Q: The target is a MaoC-like domain-containing protein from Bacillus.

Target sequence: MKTIEFIISEADIEAFAHVSGDFNPVHLDQEYAKVHGFPNRISHGLLTMGKVWSVLSSHFLKPNDLPYSYEMKFIAPVFVGDTVTLSINHVGDKWTIKGVCAKKPIINATILIKQ

Starting antibody Fv, numbered sequentially along each chain: VH: EVQLQQSGPELVKPGASVKMSCKASGYTLTSNVMHWVKQKPGQGLEWIGYINFRIGAAKYNEKFKGKATLTSDKSSSTAYMELSSLTSEDSAVYYCARGWHARYWGQGTLVTVSA VL: DIVMTQSPATLSVTPGDRVSLSCRASQSIGNLLHWYRQKSHESPRLLIKYASRLESGIPSRFSGSGSGSDFTLSINSVEPEDVGVYYCQNLYTPPFTFGSGTKLEIK

A: Every structure and binding outcome here is a computed prediction, not a measurement.

Q: With H: marking the heavy chain, L: the light and no prefix the target, what do H:Y50R and L:F96S do? Both original rings pack against Phe23, and H:Tyr50 hydrogen-bonds to His18.

A: Predicted binding is sharply reduced, and no reliable pose emerges. Phe23 probably needs nonpolar neighbors, though either mutation could be responsible.

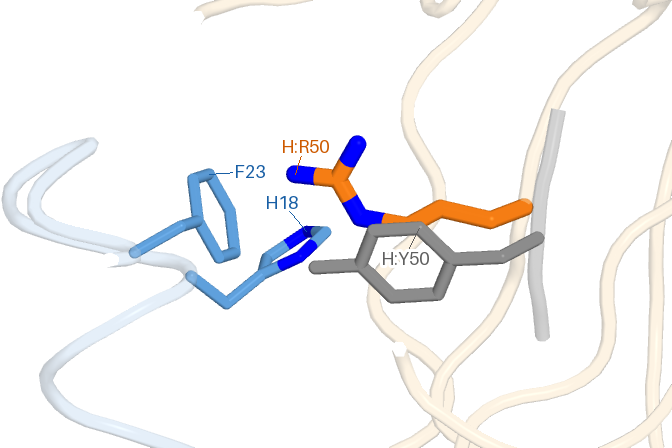
H:Y50R beside His18 and Phe23, with the old side chain gray, the new one orange and target residues blue. Here and below, any dashes link polar atoms that lie close in one sampled model; the text counts only contacts that most of the models share.

Q: What about H:Y50I with L:Y50F? L:Tyr50 lies against Pro25 and Tyr32 and hydrogen-bonds to Asp29.

A: This is a far poorer predicted binder, again without a dependable pose. Losing the heavy-chain ring or either hydroxyl could explain it.

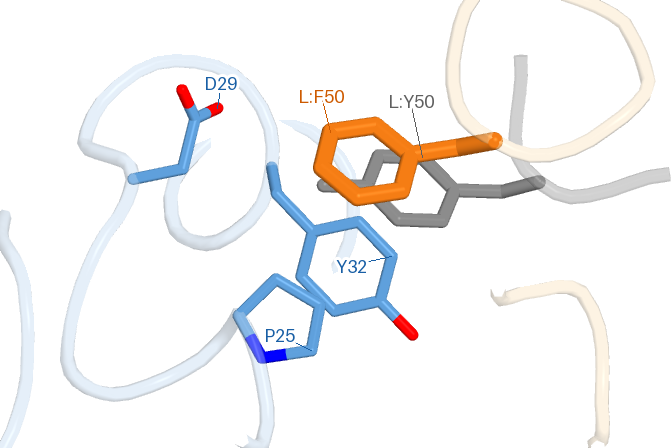
L:Y50F near Pro25, Asp29 and Tyr32.

Q: H:Arg103 in CDR-H3 has no stable contact, while L:Arg53 in CDR-L2 rests on Val35. How do H:R103E and L:R53T fare?

A: Predicted binding is essentially unchanged. Neither replacement holds the target, although H:His101 gains packing against Asp29. The Val35 contact seems dispensable.

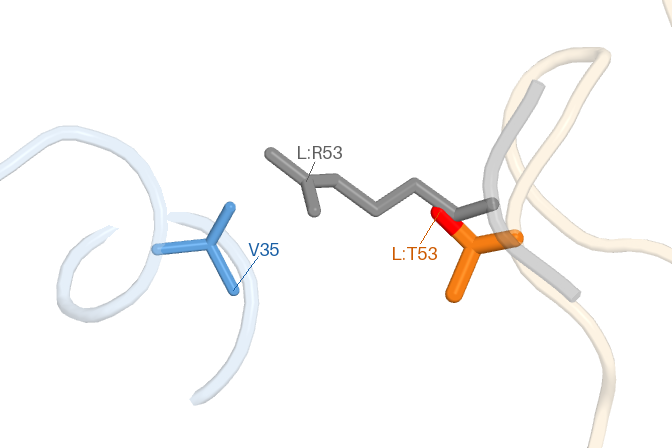
L:R53T beside Val35.

Q: And L:R53L with L:Y92F, where the tyrosine only grazes Phe23?

A: Predicted binding stays level. Leucine keeps the Val35 contact, suggesting it needs no charge, and L:Phe92 makes no lasting contact.

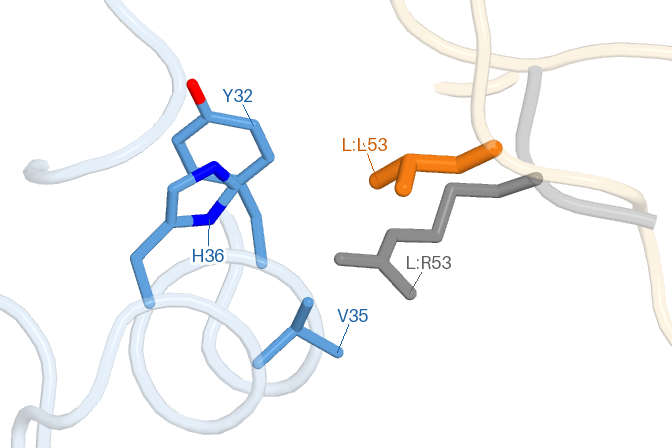
L:R53L near Tyr32, Val35 and His36.

Q: H:Asn52 in CDR-H2 hydrogen-bonds to Glu14, and L:Leu32 contacts Pro25. What follows from H:N52L and L:L32V?

A: Predicted binding is improved, and this becomes the parent sequence. H:Leu52 packs against Glu14 and His18, while L:Val32 still meets Pro25. H:Arg54 loses its Glu14 salt bridge, but H:Ser31 and the H:Asn32 backbone now hydrogen-bond to Glu14, and the H:Thr30 backbone to Arg41. Leucine may fit this helix face better, though its effect is not isolated.

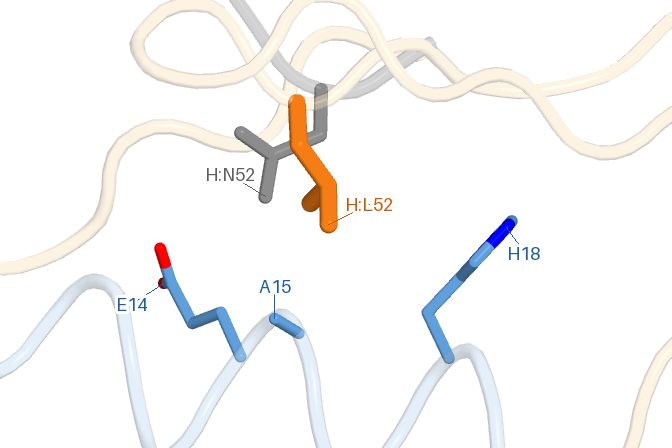
H:N52L beside Glu14, Ala15 and His18.

Q: What if H:L52Q replaces that leucine while L:F96L replaces a ring touching Phe23?

A: The pair is expected to hurt badly, leaving no trustworthy pose. Glutamine is more polar and leucine is not aromatic, so both patches may pack less well.

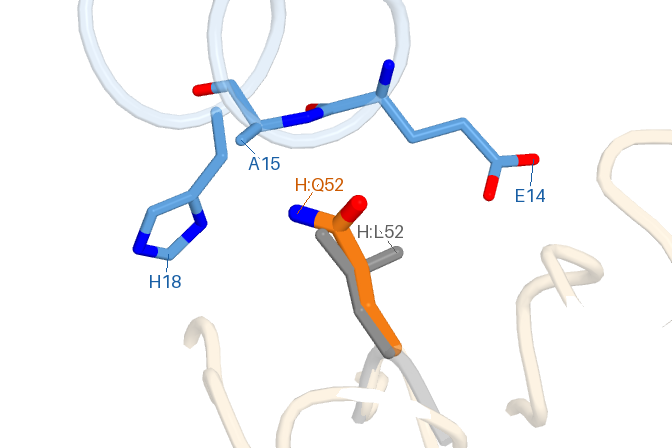
H:L52Q laid onto the parent's pose, near Glu14, Ala15 and His18.

Q: How about H:N32G, H:A58L and L:Y92G? H:Asn32 hydrogen-bonds to Glu14 through side chain and backbone; the others brush His18 and Phe23, respectively.

A: They are predicted to diminish binding. Glycine keeps only the backbone bond, and the other two contacts stay faint. Hydrogen bonds from H:Thr30 to Arg41 and from H:Ser31 and H:Trp100 to Glu14 vanish, suggesting a loosened polar network.

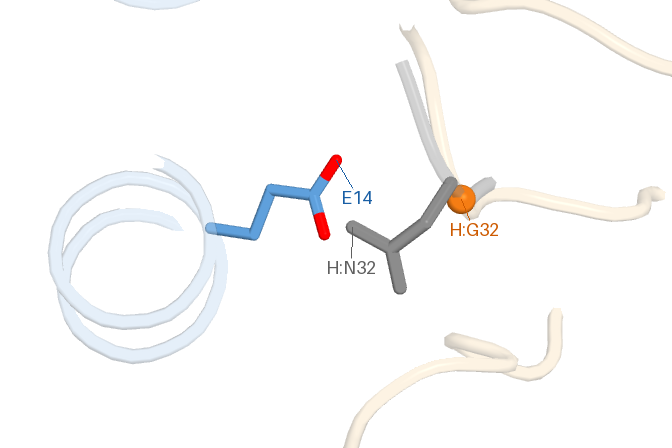
H:N32G beside Glu14.

Q: H:Y50F removes the hydroxyl bonded to His18, and L:N31L replaces an asparagine skimming Tyr32. What happens?

A: Predicted binding is about the same. H:Phe50 still packs against Phe23, and L:Leu31 grazes His36. The newer CDR-H1 hydrogen bonds go, while H:Arg54 regains its Glu14 salt bridge. At H:50, the ring appears more important than the hydroxyl.

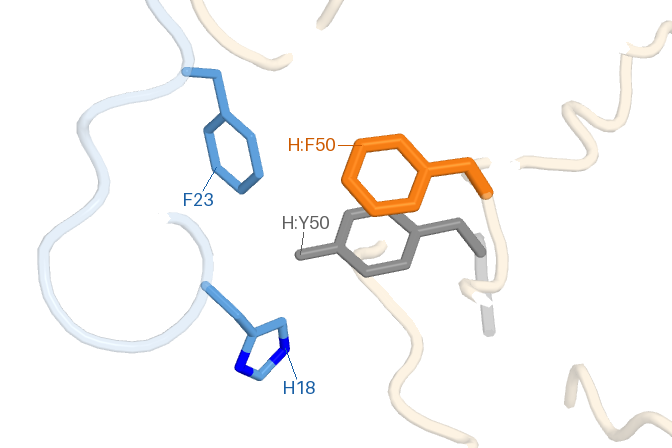
H:Y50F beside His18 and Phe23.

Q: What about H:A58I, L:Y92H and L:F96R, where only L:Phe96 has a firm contact, with Phe23?

A: The result is a poorer predicted binder. L:Arg96 fails to engage Phe23, the other two remain marginal, and hydrogen bonds from H:Thr30 and H:Asn32 are lost. A charge probably suits that aromatic patch poorly, though L:Phe96 never changes alone.

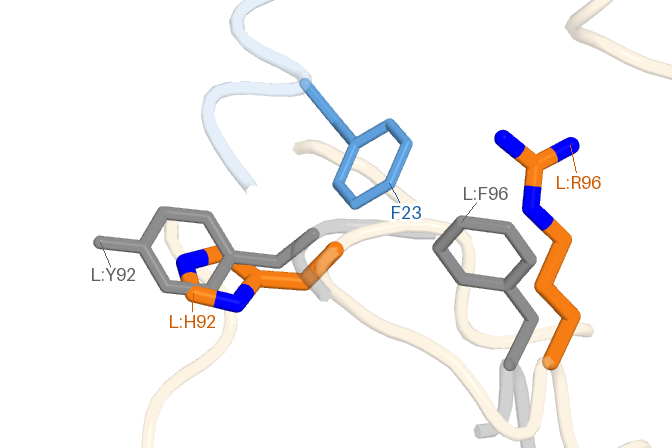
L:F96R and L:Y92H near Phe23.

Q: In this parent sequence, H:Ser31 hydrogen-bonds to Glu14 and H:Arg103 forms a salt bridge with Glu31. What do H:S31D and H:R103E do?

A: Predicted binding is reduced. Neither acid holds a contact, and further hydrogen bonds to Glu14 and Arg41 disappear, although H:Arg54 bridges to Glu14 again. Losing the Glu31 salt bridge may contribute.

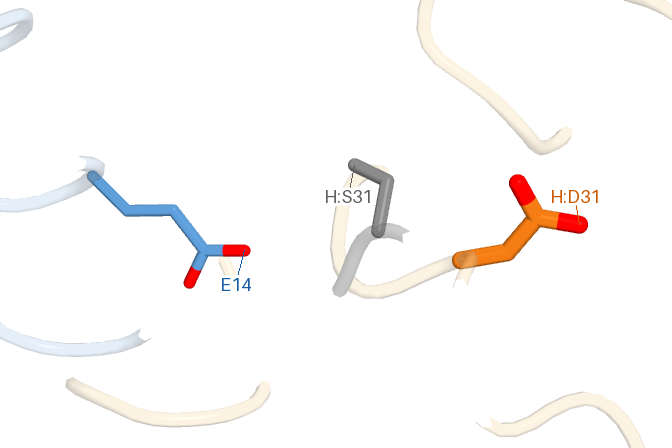
H:S31D beside Glu14.

Q: H:His101 hydrogen-bonds to Asp29, and L:Asn31 lightly touches Tyr32. How do H:H101K and L:N31D turn out?

A: They are predicted to boost binding, and both enter the parent sequence. H:Lys101 forms salt bridges with Asp29 and Glu31, while L:Asp31 packs against Tyr32 and hydrogen-bonds to it. Lysine's reach and positive charge plausibly suit the acidic pair, but either mutation may supply the gain.

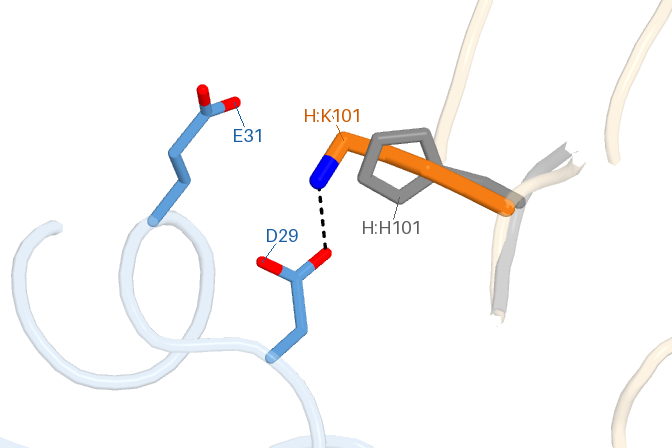
H:H101K beside Asp29 and Glu31.

Q: What about H:S31D with L:L91G and L:P94A? H:Ser31 now only brushes Glu14, L:Leu91 has no stable contact, and L:Pro94 lies against Phe23.

A: This is a better predicted binder and the new parent sequence. H:Asp31 has no steady partner, and L:Gly91 and L:Ala94 merely graze Phe23. H:Arg54 gains packing on Glu10 and Glu14 and a salt bridge to Glu14, while H:Asn32 loses its backbone bond. The mutated residues' own contacts do not explain the gain; the loops may settle differently.

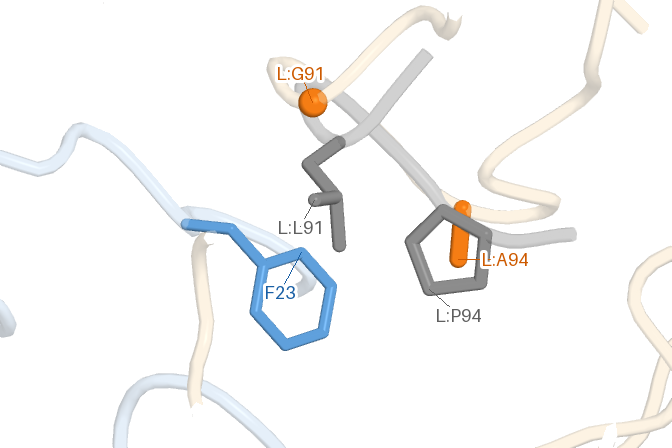
L:P94A and L:L91G near Phe23.

Q: H:Leu29 has no regular contact, and L:Arg53 still rests on Val35. What comes of H:L29S with L:R53I?

A: Predicted binding is effectively unchanged. Serine just reaches Glu10, and isoleucine takes over at Val35, apparently an even trade.

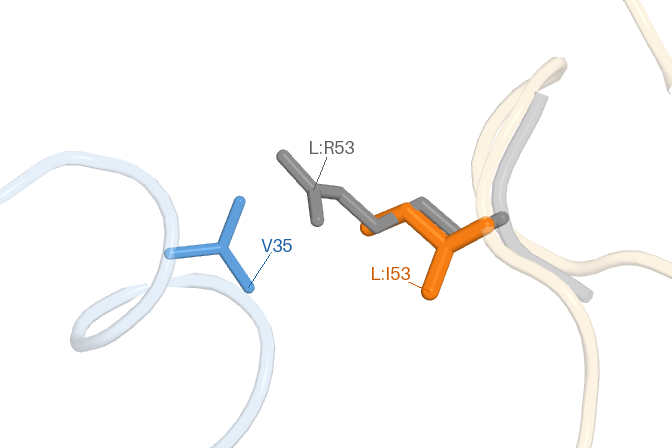
L:R53I beside Val35.

Q: And L:R53I with H:T28G, at another position lacking a stable contact?

A: Predicted binding hardly moves. Glycine stays clear of the target, isoleucine meets Val35, and L:Lys49 adds packing against Glu31. Both mutated positions look tolerant.

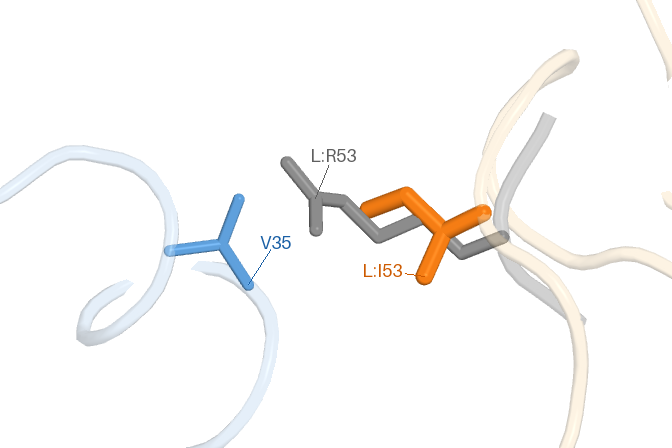
L:R53I near Val35.

Q: What do H:L52K and H:R103W do to the leucine against Glu14 and His18 and the arginine paired with Glu31?

A: Predicted binding is greatly reduced, with no credible pose. Lysine may fit the leucine's site poorly despite the nearby acid, and bulky tryptophan cannot form a salt bridge.

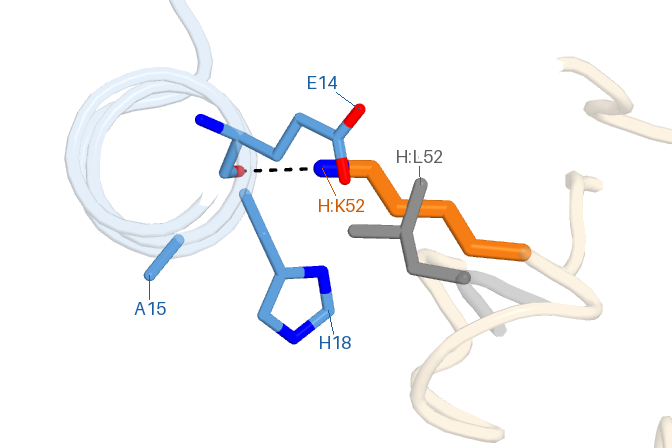
H:L52K near Glu14, Ala15 and His18.

Q: H:Arg54 packs along Glu10, Ala11 and Glu14, bridging to both acids, while L:Thr93 skims Gly21 and Phe23. What about H:R54K with L:T93D?

A: Predicted binding is roughly unchanged. Lysine only brushes Ala11, L:Asp93 stays peripheral, and H:Asp31 comes close to the like-charged Glu14. Renewed hydrogen bonds from H:Asn32 to Glu14 may offset the lost salt bridges.

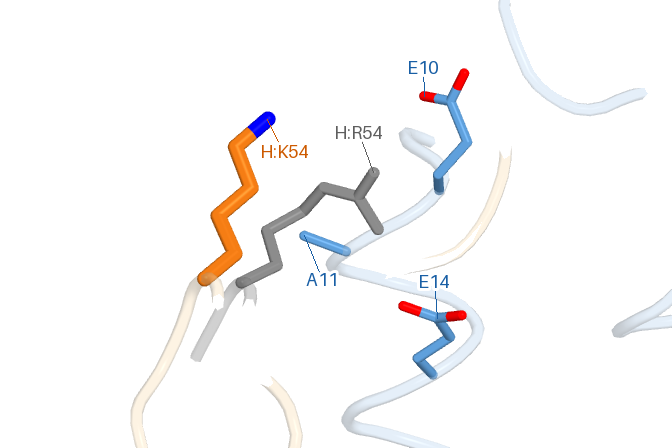
H:R54K near Glu10, Ala11 and Glu14.

Q: How do H:L52I, H:I55T and H:A58V fare? H:Leu52 covers Glu14 and His18, H:Ile55 covers Ala11 and Ala15, and H:Ala58 grazes His18.

A: Together they are expected to hurt. H:Ile52 and H:Val58 make only faint contact, H:Thr55 makes nothing stable, and H:Arg54 loses its hold on Glu10. CDR-H2 probably needs well-fitted nonpolar side chains along this helix.

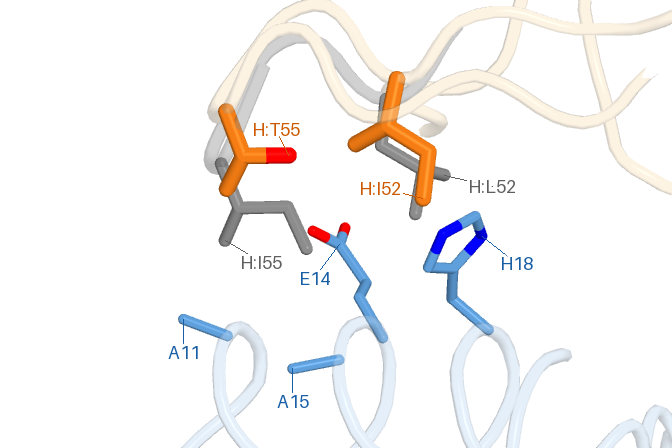
H:L52I and H:I55T near Ala11, Glu14, Ala15 and His18.

Q: Which design is best overall?

A: The one carrying H:S31D, H:N52L, H:H101K, L:N31D, L:L32V, L:L91G and L:P94A. It is a far better predicted binder than the start, with a confidently modeled interface.

Its sequence: VH: EVQLQQSGPELVKPGASVKMSCKASGYTLTDNVMHWVKQKPGQGLEWIGYILFRIGAAKYNEKFKGKATLTSDKSSSTAYMELSSLTSEDSAVYYCARGWKARYWGQGTLVTVSA VL: DIVMTQSPATLSVTPGDRVSLSCRASQSIGDVLHWYRQKSHESPRLLIKYASRLESGIPSRFSGSGSGSDFTLSINSVEPEDVGVYYCQNGYTAPFTFGSGTKLEIK

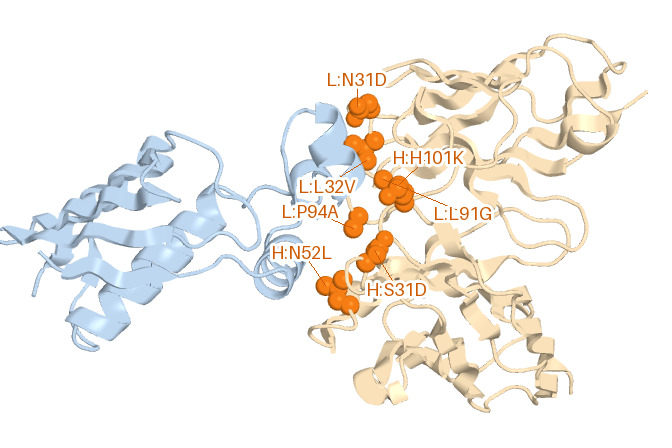
The final complex, with the target pale blue, the binder pale orange and side chains differing from the start as orange spheres.

Q: What does this target want from a binder?

A: The predictions favor aromatic rings around Phe23, from H:Tyr50, H:Trp100 and L:Phe96. Along the helix from Glu10 to His18, they favor nonpolar H:Leu52 and H:Ile55, with H:Ala57 and H:Lys59 against His18 and a polar partner for Glu14, such as H:Arg54 or H:Asn32.

Around Asp29 and Glu31, they favor positive charge from H:Lys101, H:Arg103 and L:Lys49. L:Tyr50 spans Pro25, Asp29 and Tyr32, flanked by nonpolar L:Val32 at Pro25 and hydrogen-bonding L:Asp31 at Tyr32. L:53 is permissive.

Since mutations always come in groups, the cautions are inferences: avoid removing the ring at H:50 or L:96, putting glutamine or lysine at H:52, or thinning the CDR-H2 packing against the helix.